# A nanobody interface on an archaeal chorismate mutase domain protein

A leucine on a loop is the most distinctive residue of this site, a hydrophobic side chain beside helices rich in charged and polar groups. The target is a chorismate mutase domain-containing protein from Archaea, possibly a single domain of it, and the binder is a nanobody (VHH). All structures and effects described here come from computational prediction, not measurement.

Target sequence: MVRNYSEIRREILETDTQILNLIKKRQELFGELGDVKRRKGIPLLDSGEISERIIHLREEAARLSLDQESIVSIAEILERMAYRAQKSP

Starting nanobody: QVQLVETGGGLVQAGGSLRLSCAASGRTFFIYSIAWFRQAPGTEREFVALISWDGRTRYADSVKGRFVISRDNDKNMAYLQMNSLKSEDTAIYYCGATFLDVDDDIGSTSNYLYWGQGTQVTVSS

Predicted starting complex, target first:
């Protein structure tokens, strides 16, 4: 079945909404992680963990045939958002 | 991931000026706060100045009024204008990138995610 122009556009908007919901869930997880870190006296900024997550996403971008440089840029923005979510309970 | 390269170091007479540049790779420079640190032989790396991602600045007391930090997000550059240089300003200068804000512990080197390789500044009498 071939989708028409309007159907494809609607599916793109729905996909965009799913992406935002997943970003929101990621923010909630980092908020919870920030609470754990504060209770245990663990620093909120951990360059090793950040690097590991970015490397993972770059590798997944390659597996999915996505532009790796673009995905790394998105990952860096997500990491800054995660830091702020941990900082602002 | 961001790579940082410092340029603009050199030999200058006391009272002179230098401008250091920090060039960043990638498309996400705008999300980082950028700081300059310096290290003289036999000492630990010390904070000099920071410009946050939103443009606010902070300076070490030893450089206030003499140094000015700035950034140009369109060129992926941060700059340190150093005026009225003194012999005690002699050091290797490093730029670093972080998510910290001006109110955070910006003087701790462990809070920086990426560092350049450094550029030598030598101030002669």
């Amino acid at each position: 079945m071939v989708r028409n122009y309007s159907e494809i556009r609607r599916e793109i908007l729905e996909t965009d909404t799913q992406i935002l919901n997943l970003i929101k869930k990621r923010q909630e997880l980092f908020g919870e992680l920030g609470d754990v870190k504060r209770r245990k006296g663990i620093p909120l900024l951990d360059s090793g963990e950040i690097s590991e997550r970015i490397i993972h996403l770059r590798e997944e971008a390659a597996r999915l045939s996505l532009d790796q440089e673009s995905i790394v840029s998105i990952a860096e923005i997500l990491e800054r958002m995660a830091y702020r979510a941990q900082k602002s309970p | 991931q961001v790579q940082l390269v410092e340029t603009g170091g050199g030999l200058v007479q006391a009272g002179g000026s230098l401008r250091l540049s920090c060039a960043a790779s990638g498309r996400t420079f705008f999300i980082y706060s950028i700081a300059w640190f310096r290290q003289a032989p036999g000492t630990e790396r010390e904070f000099v100045a920071l410009i946050s991602w939103d443009g606010r600045t902070r300076y070490a007391d030893s450089v206030k009024g003499r140094f000015v930090i700035s950034r140009d997000n369109d060129k992926n550059m941060a700059y340190l204008q150093m005026n009225s240089l003194k012999s005690e300003d002699t050091a290797i200068y490093y730029c670093g990138a972080t998510f910290l804000d001006v109110d955070d512990d910006i003087g701790s080197t462990s809070n920086y995610l990426y560092w350049g390789q450094g550029t030598q500044v030598t101030v002669s009498s």

Numbering is sequential along each chain and follows no antibody scheme. In the starting model, the binder's CDR1 loop lies along the target helix from E69 to R80, and W53 of CDR2 rests against target R80 and R84. CDR3 reaches from the target's loop leucine, L45, across to Y83 and K87. Each mutant is built from and compared with the incumbent, the best design up to that point. All mutations are in the binder.

## CDR1 and CDR3 between the target's helix and loop

The I31V/D104R mutant is disfavored by the calculation. In CDR1, the smaller valine keeps contact with target I77 and R80 and adds a backbone hydrogen bond to R80, but no longer reaches E76. In CDR3, D104 loses its salt bridge to target K87, and the like-charged arginine finds no lasting partner. Binder T28 also loses contact with I77. Either mutation could account for the decline.

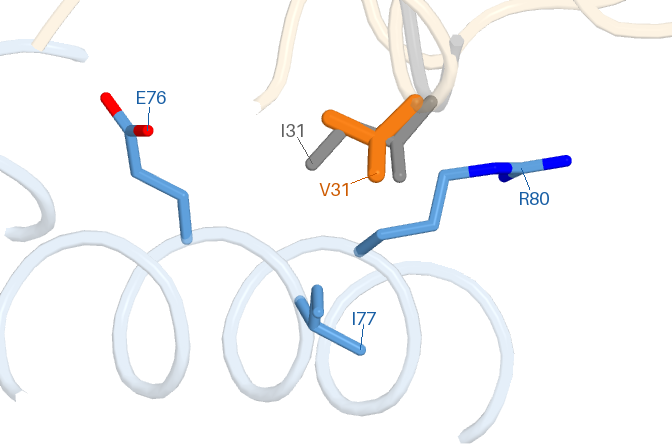
I31V beside target E76, I77 and R80, with the old side chain in gray, the new one in orange and target residues in blue. Each close-up shows one of several predicted models, with close polar atoms joined by dashes; some don't hold up in repeat predictions, and the text doesn't count them.

For L100V/L113Y, predicted binding is greatly reduced. Both CDR3 leucines lie against target L45 in the incumbent, and L113 also meets S47 and I50. The mutant cannot be placed reliably on the target, so its contacts are unknown. Shortening one side chain while enlarging the other may spoil the fit around L45.

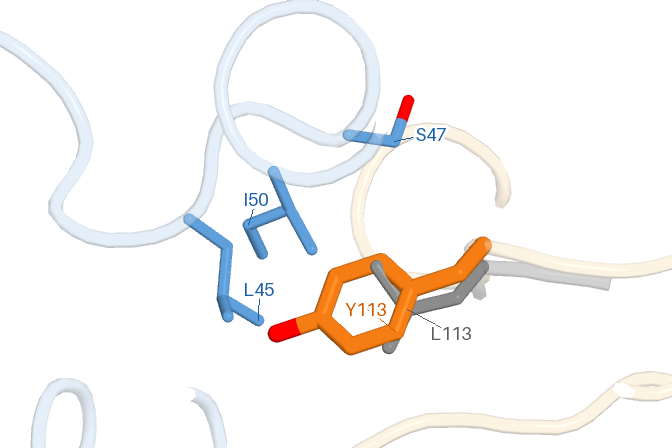
L113Y with target L45, S47 and I50.

Y32K/L100I is predicted to be very damaging. Y32 of CDR1 only grazes target E76, whereas L100 sits against L45, and the mutant yields no dependable complex. Isoleucine keeps the hydrophobicity of leucine but branches nearer the backbone, so shape may matter here, although loss of the aromatic ring at 32 could equally be responsible.

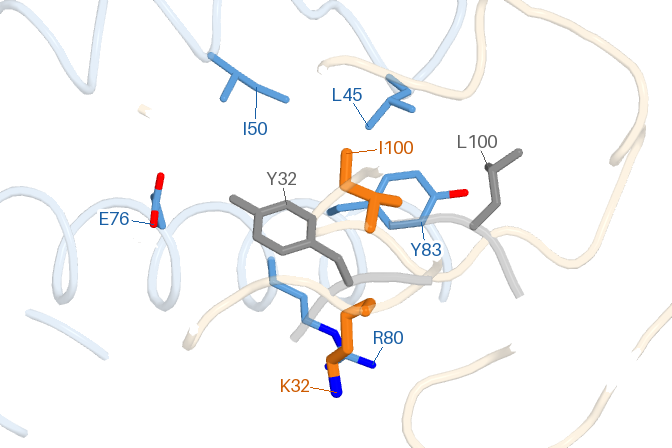
L100I and Y32K overlaid on the earlier design's pose, with target L45, I50, E76, R80 and Y83.

By the model, I31G/T98L is far less likely to bind, and its position on the target is uncertain. Glycine removes the side chain that covers target E76, I77 and R80 and may loosen CDR1. Leucine adds bulk at a CDR3 position that only brushes target L45. The effects cannot be separated.

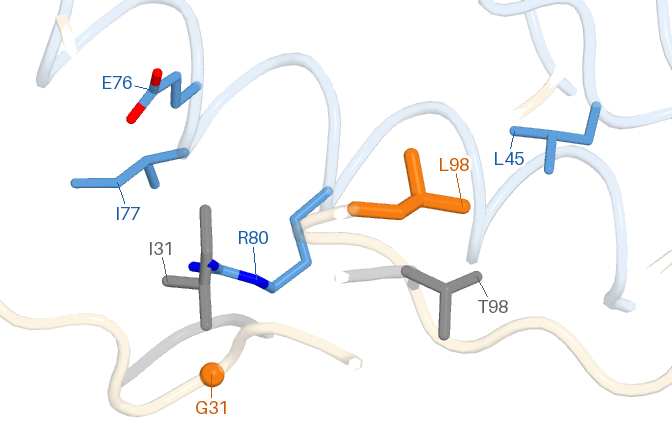
I31G and T98L with target L45, E76, I77 and R80.

The calculation strongly disfavors Y32K/L100K and settles on no binding mode. A charged lysine is a poor chemical match for target L45, the partner of L100. However, this mutant shares Y32K with Y32K/L100I, so the CDR1 mutation could explain both results.

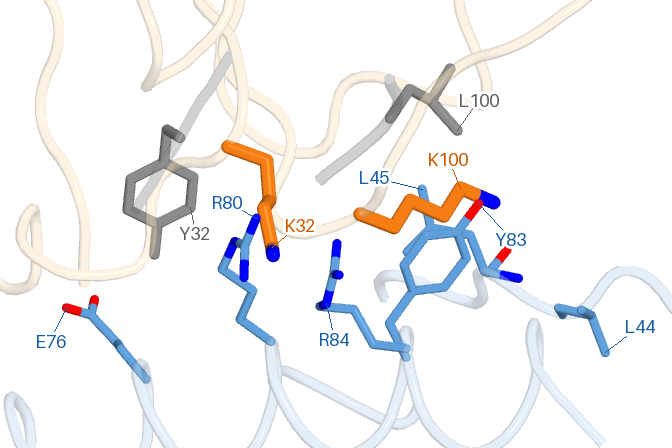
L100K and Y32K overlaid on the earlier design's pose, with target L44, L45, E76, R80, Y83 and R84.

F99Y/D101L leaves predicted binding essentially unchanged and is not carried forward. F99 of CDR3 lies among target L45, I50, E79, R80 and Y83. The tyrosine adds a hydrogen bond to the backbone of E76 but gives up L45 and I50, while binder T28 loses I77, so gains and losses may cancel. Position 101 stays peripheral, trading a faint contact with target K87 for one with R84.

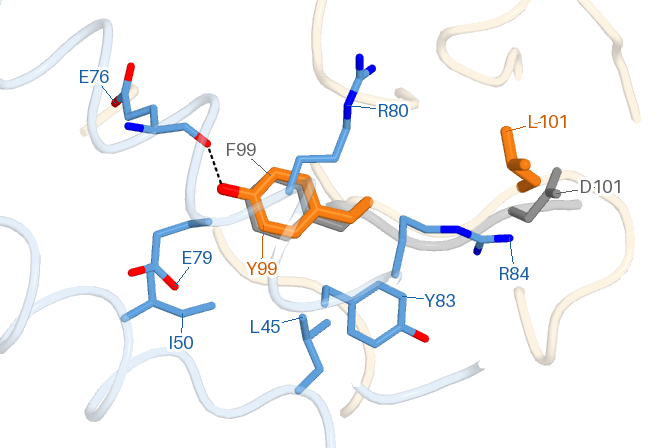
F99Y and D101L with target L45, I50, E76, E79, R80, Y83 and R84.

F99D/N111S is predicted to be very harmful, and no reliable complex emerges. Aspartate replaces the central aromatic ring with a short, charged group near target L45, I50 and the acidic E79. That is the more plausible cause, since N111 of CDR3 has only a glancing contact with L45, but neither mutation is tested alone.

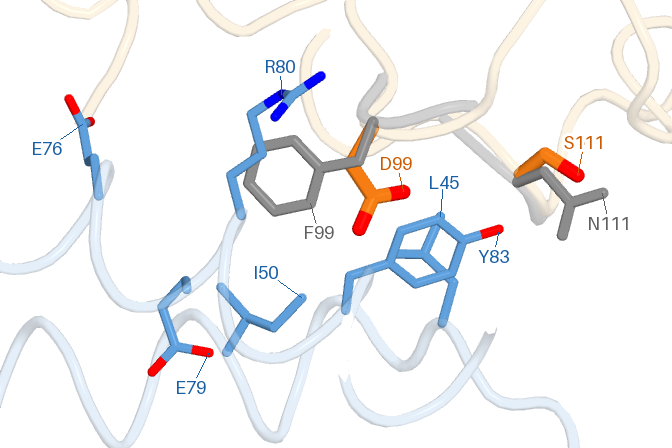
F99D and N111S overlaid on the earlier design's pose, with target L45, I50, E76, E79, R80 and Y83.

With T98R/D104E, predicted binding is sharply reduced and the docking is unresolved. Glutamate retains the charge with which D104 pairs with target K87. Arginine is the more drastic change, putting a long cationic chain where a small threonine skims L45, and it may be hard to accommodate at the base of CDR3.

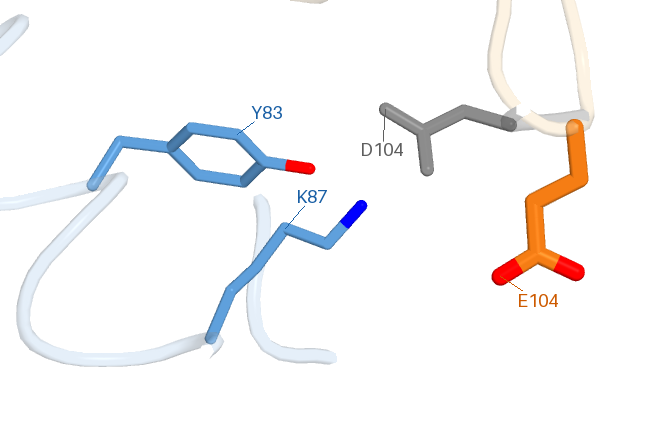
D104E with target Y83 and K87.

## Positions behind the contact surface

I34M/S52T is predicted to be harmless but brings no clear gain, so the incumbent stays. Neither position 34 in CDR1 nor position 52 in CDR2 makes a persistent target contact before or after mutation. The neutral result is consistent with conservative changes away from the interface.

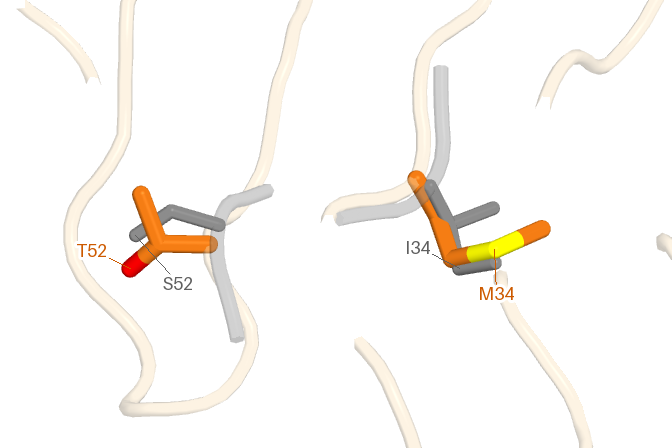
I34M and S52T, with no target residue close enough to be drawn.

## The helix face around E76

The T28H/D104E mutant is much less likely to bind, by the model, and has no trustworthy pose. In the incumbent, T28 fits against target S73 and I77 and hydrogen-bonds to E76, an arrangement that a larger imidazole ring may not reproduce. D104E preserves the charge facing K87, although this mutant cannot exclude a contribution from it.

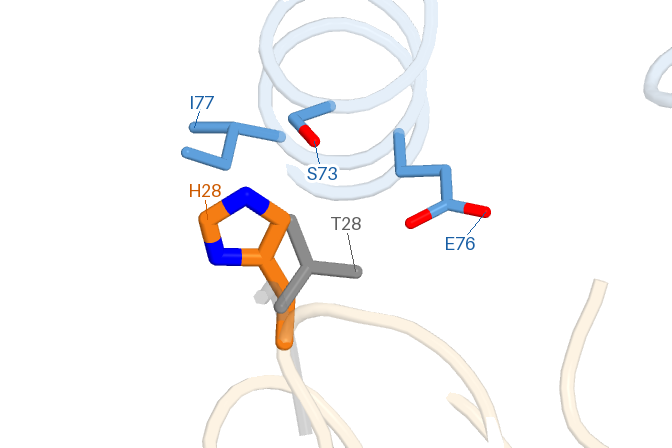
T28H with target S73, E76 and I77.

Y32K/Y114S is strongly disfavored by the calculation, which cannot place the binder with confidence. Both tyrosines make only marginal contact with target E76, as Y114 of CDR3 also does with I54, so the contacts do not explain so large an effect. The rings may instead support the binder's own loops.

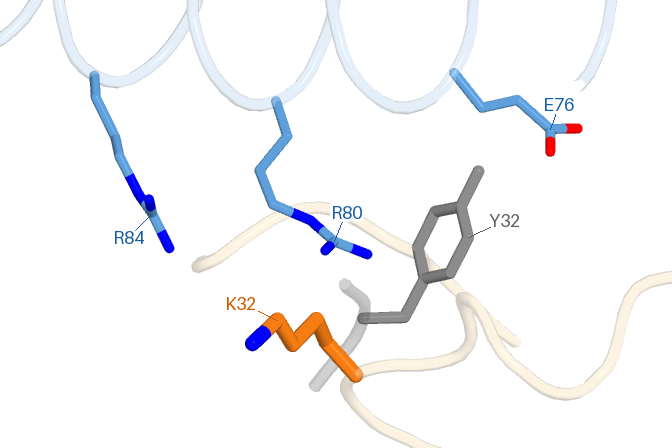
Y32K with target E76, R80 and R84.

R27H/F99E is predicted to be severely damaging and gives no well-defined complex. R27 of CDR1 hydrogen-bonds to target S70 and the backbone of E69, which a shorter histidine may not reach. Glutamate, like aspartate before it, puts an acid in place of the ring at 99. Together the results suggest that this partly hydrophobic site resists negative charge.

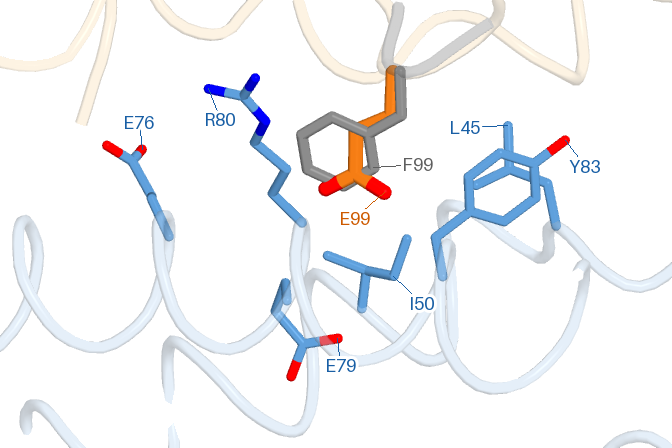
F99E with target L45, I50, E76, E79, R80 and Y83.

## The L45 loop and the neighboring aromatic site

Predicted binding is reduced for T98V/L100M. Valine, like threonine, only brushes target L45, and methionine maintains the contact that L100 makes there. However, binder F99 loses its own contact with L45, suggesting that even hydrophobic replacements can disturb this cluster. The starting design remains the incumbent.

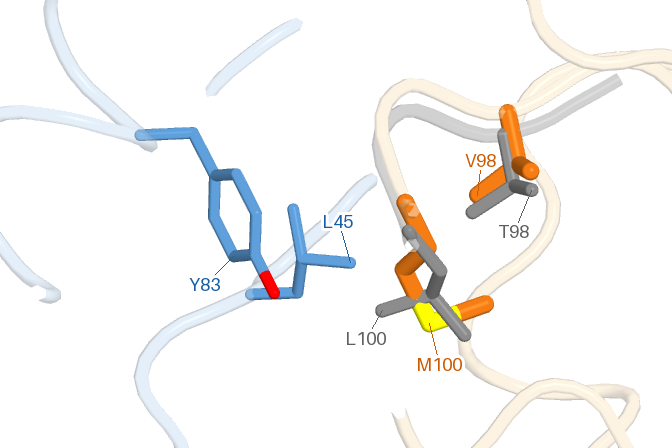
L100M and T98V with target L45 and Y83.

S110R/N111S is favored by the calculation and becomes the incumbent. Where S110 has no stable contact, R110 uses its backbone to hydrogen-bond with target S47, including a main-chain pairing. S111 replaces the glancing contact of asparagine with packing against L45 and a hydrogen bond to its backbone. Closer pairing of CDR3 with this loop appears to outweigh the packing lost between binder T28 and target I77 and between binder I31 and target R80. Neither mutation can be credited alone.

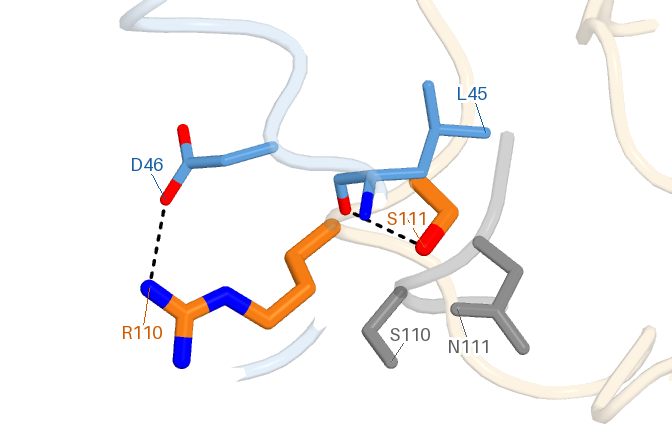
S110R and N111S with target L45 and D46.

Y32F/F99Y is predicted to be advantageous, and both mutations are carried forward. In the incumbent, Y32 now hydrogen-bonds to target E76, and phenylalanine packs against that residue instead. Y99 adds a hydrogen bond to the E76 backbone while keeping L45, I50, E79, R80 and Y83. Elsewhere, binder Y114 gains packing with E76 and the backbone of binder Q1 bonds to E69, while R27 loses a salt bridge to E69. Because F99Y/D101L is neutral, any benefit of the hydroxyl at 99 may depend on its surroundings.

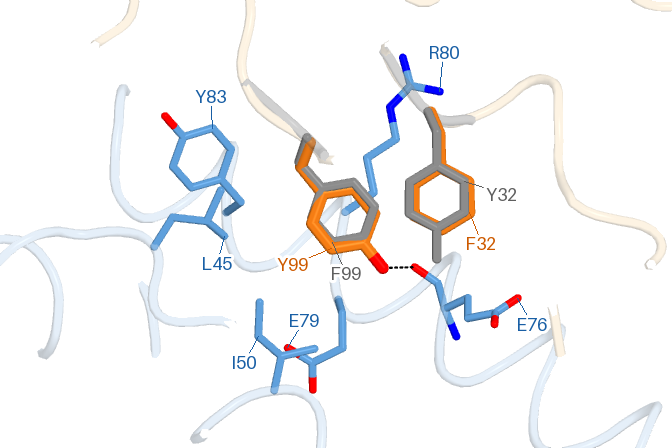
F99Y and Y32F with target L45, I50, E76, E79, R80 and Y83.

For Y112R/L113G, the predicted effect is very harmful, and the model finds no convincing placement. The backbone of binder Y112 hydrogen-bonds to target S47 in the incumbent, and L113 lies against S47 and I50. Glycine removes that hydrophobic cover and adds flexibility, while replacing the neighboring ring with arginine may further unsettle CDR3.

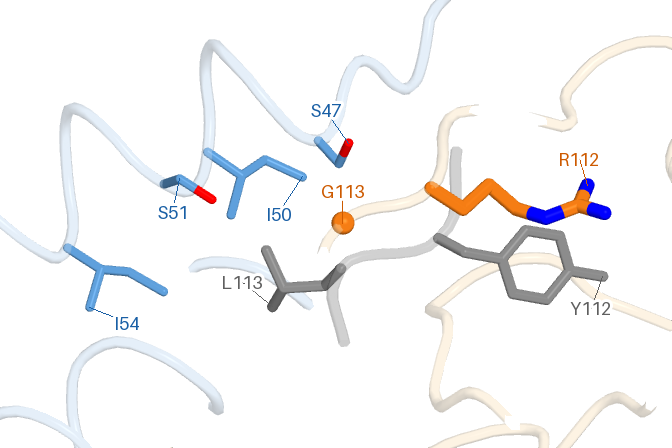
L113G and Y112R overlaid on the earlier design's pose, with target S47, I50, S51 and I54.

The model rates Y99F/S111E as less likely to bind. Both positions keep their packing partners, but 99 loses its hydrogen bond to the backbone of target E76, and 111 loses its bond to the backbone of L45. This suggests that at least one of these hydroxyl groups is useful, although the new charge at 111 may also carry a cost.

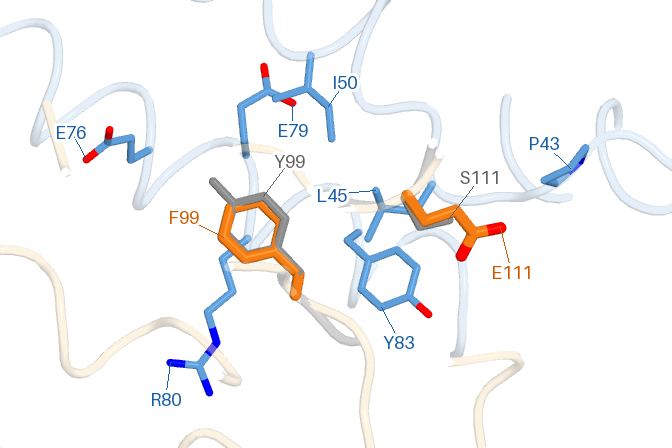
Y99F and S111E with target P43, L45, I50, E76, E79, R80 and Y83.

## The edges of the interface

R27Y/L113I is predicted to be tolerated, with no clear advantage, and is not retained. Tyrosine still lies against target E69 but lacks the arginine's hydrogen bonds to E69 and S70. Isoleucine preserves the contacts with S47 and I50. The backbone of binder V2 gains a hydrogen bond to target E76 as that of Y112 loses one to S47, so the changes may offset one another.

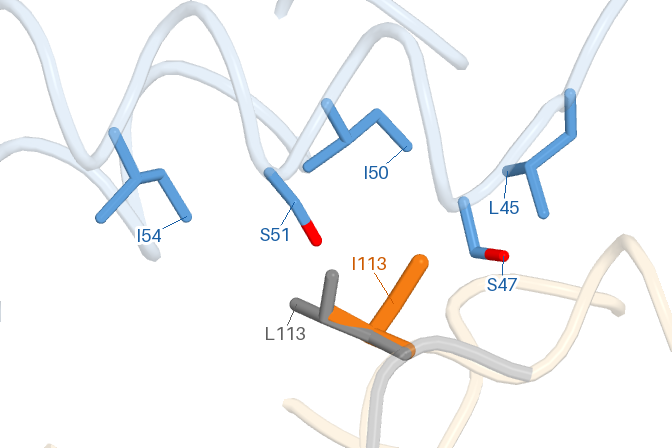
L113I with target L45, S47, I50, S51 and I54.

With W53S/D104E, predicted binding is improved, and the mutant becomes the incumbent. In CDR2, serine hydrogen-bonds to target R80 where tryptophan packs against it. E104 keeps the aspartate's hydrogen bond to Y83 and salt bridge to K87. Binder Q1 gains a hydrogen bond to target R58, and L113 loses contact with S47. The gain cannot be assigned to either mutation, but it suggests that T98R and T28H, more than D104E, underlie the earlier declines, albeit in a different background.

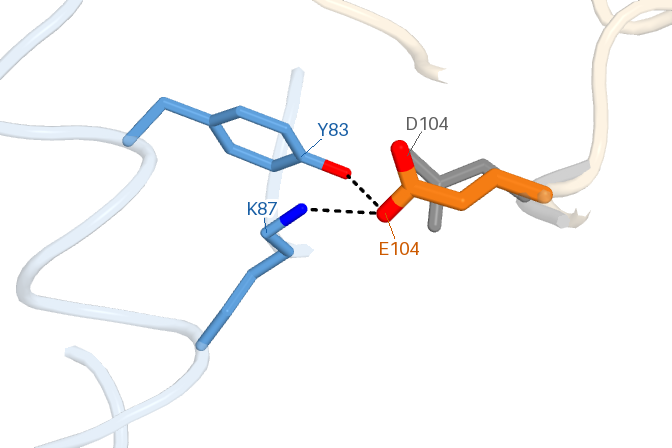
D104E with target Y83 and K87.

## The interface as a whole

The best design overall carries Y32F/W53S/F99Y/D104E/S110R/N111S. The calculation favors it strongly over the starting nanobody and predicts its interface with confidence.

Final nanobody: QVQLVETGGGLVQAGGSLRLSCAASGRTFFIFSIAWFRQAPGTEREFVALISSDGRTRYADSVKGRFVISRDNDKNMAYLQMNSLKSEDTAIYYCGATYLDVDEDIGSTRSYLYWGQGTQVTVSS

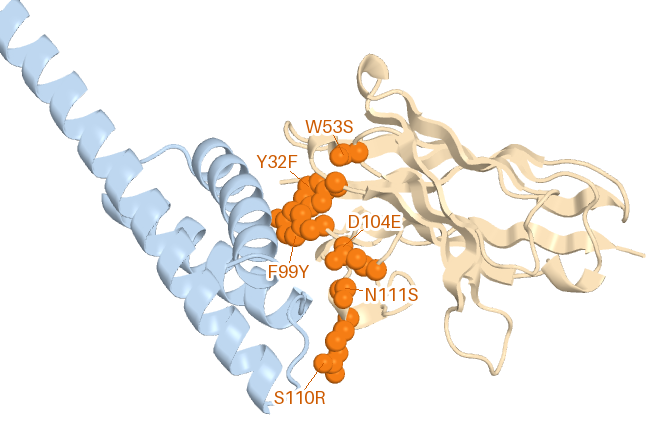
The whole final complex, with the target in pale blue, the binder in pale orange and side chains that differ from the start as orange spheres.

The predictions favor a binder that spans the target's L45 loop and the helix bearing E76 and R80. At the center, position 99 calls for an aromatic ring, in the best design a tyrosine that also bonds to the E76 backbone. Leucine at 100 covers target L45, and leucine or isoleucine at 113 covers I50. R110 with a small serine at 111 is favored along the loop, giving hydrogen bonds to L45 and S47 and, in the final model, a salt bridge from R110 to target D46.

Along the helix, the favored binder has a compact, hydrogen-bonding T28, a hydrophobic I31, and aromatic residues at 32 and 114 beside target E76. Serine at 53 suits R80, and an acid at 104 complements Y83 and K87. Positions 27, 34, 52 and 101 appear to allow some variation.

The calculations disfavor mutants that put an acid at 99, lysine at 32, glycine at 31 or 113, larger residues at 28 or 98, or a positive charge opposite K87, as well as every mutant that replaces L100. Because all mutations are tested in pairs, these preferences for individual positions remain inferences.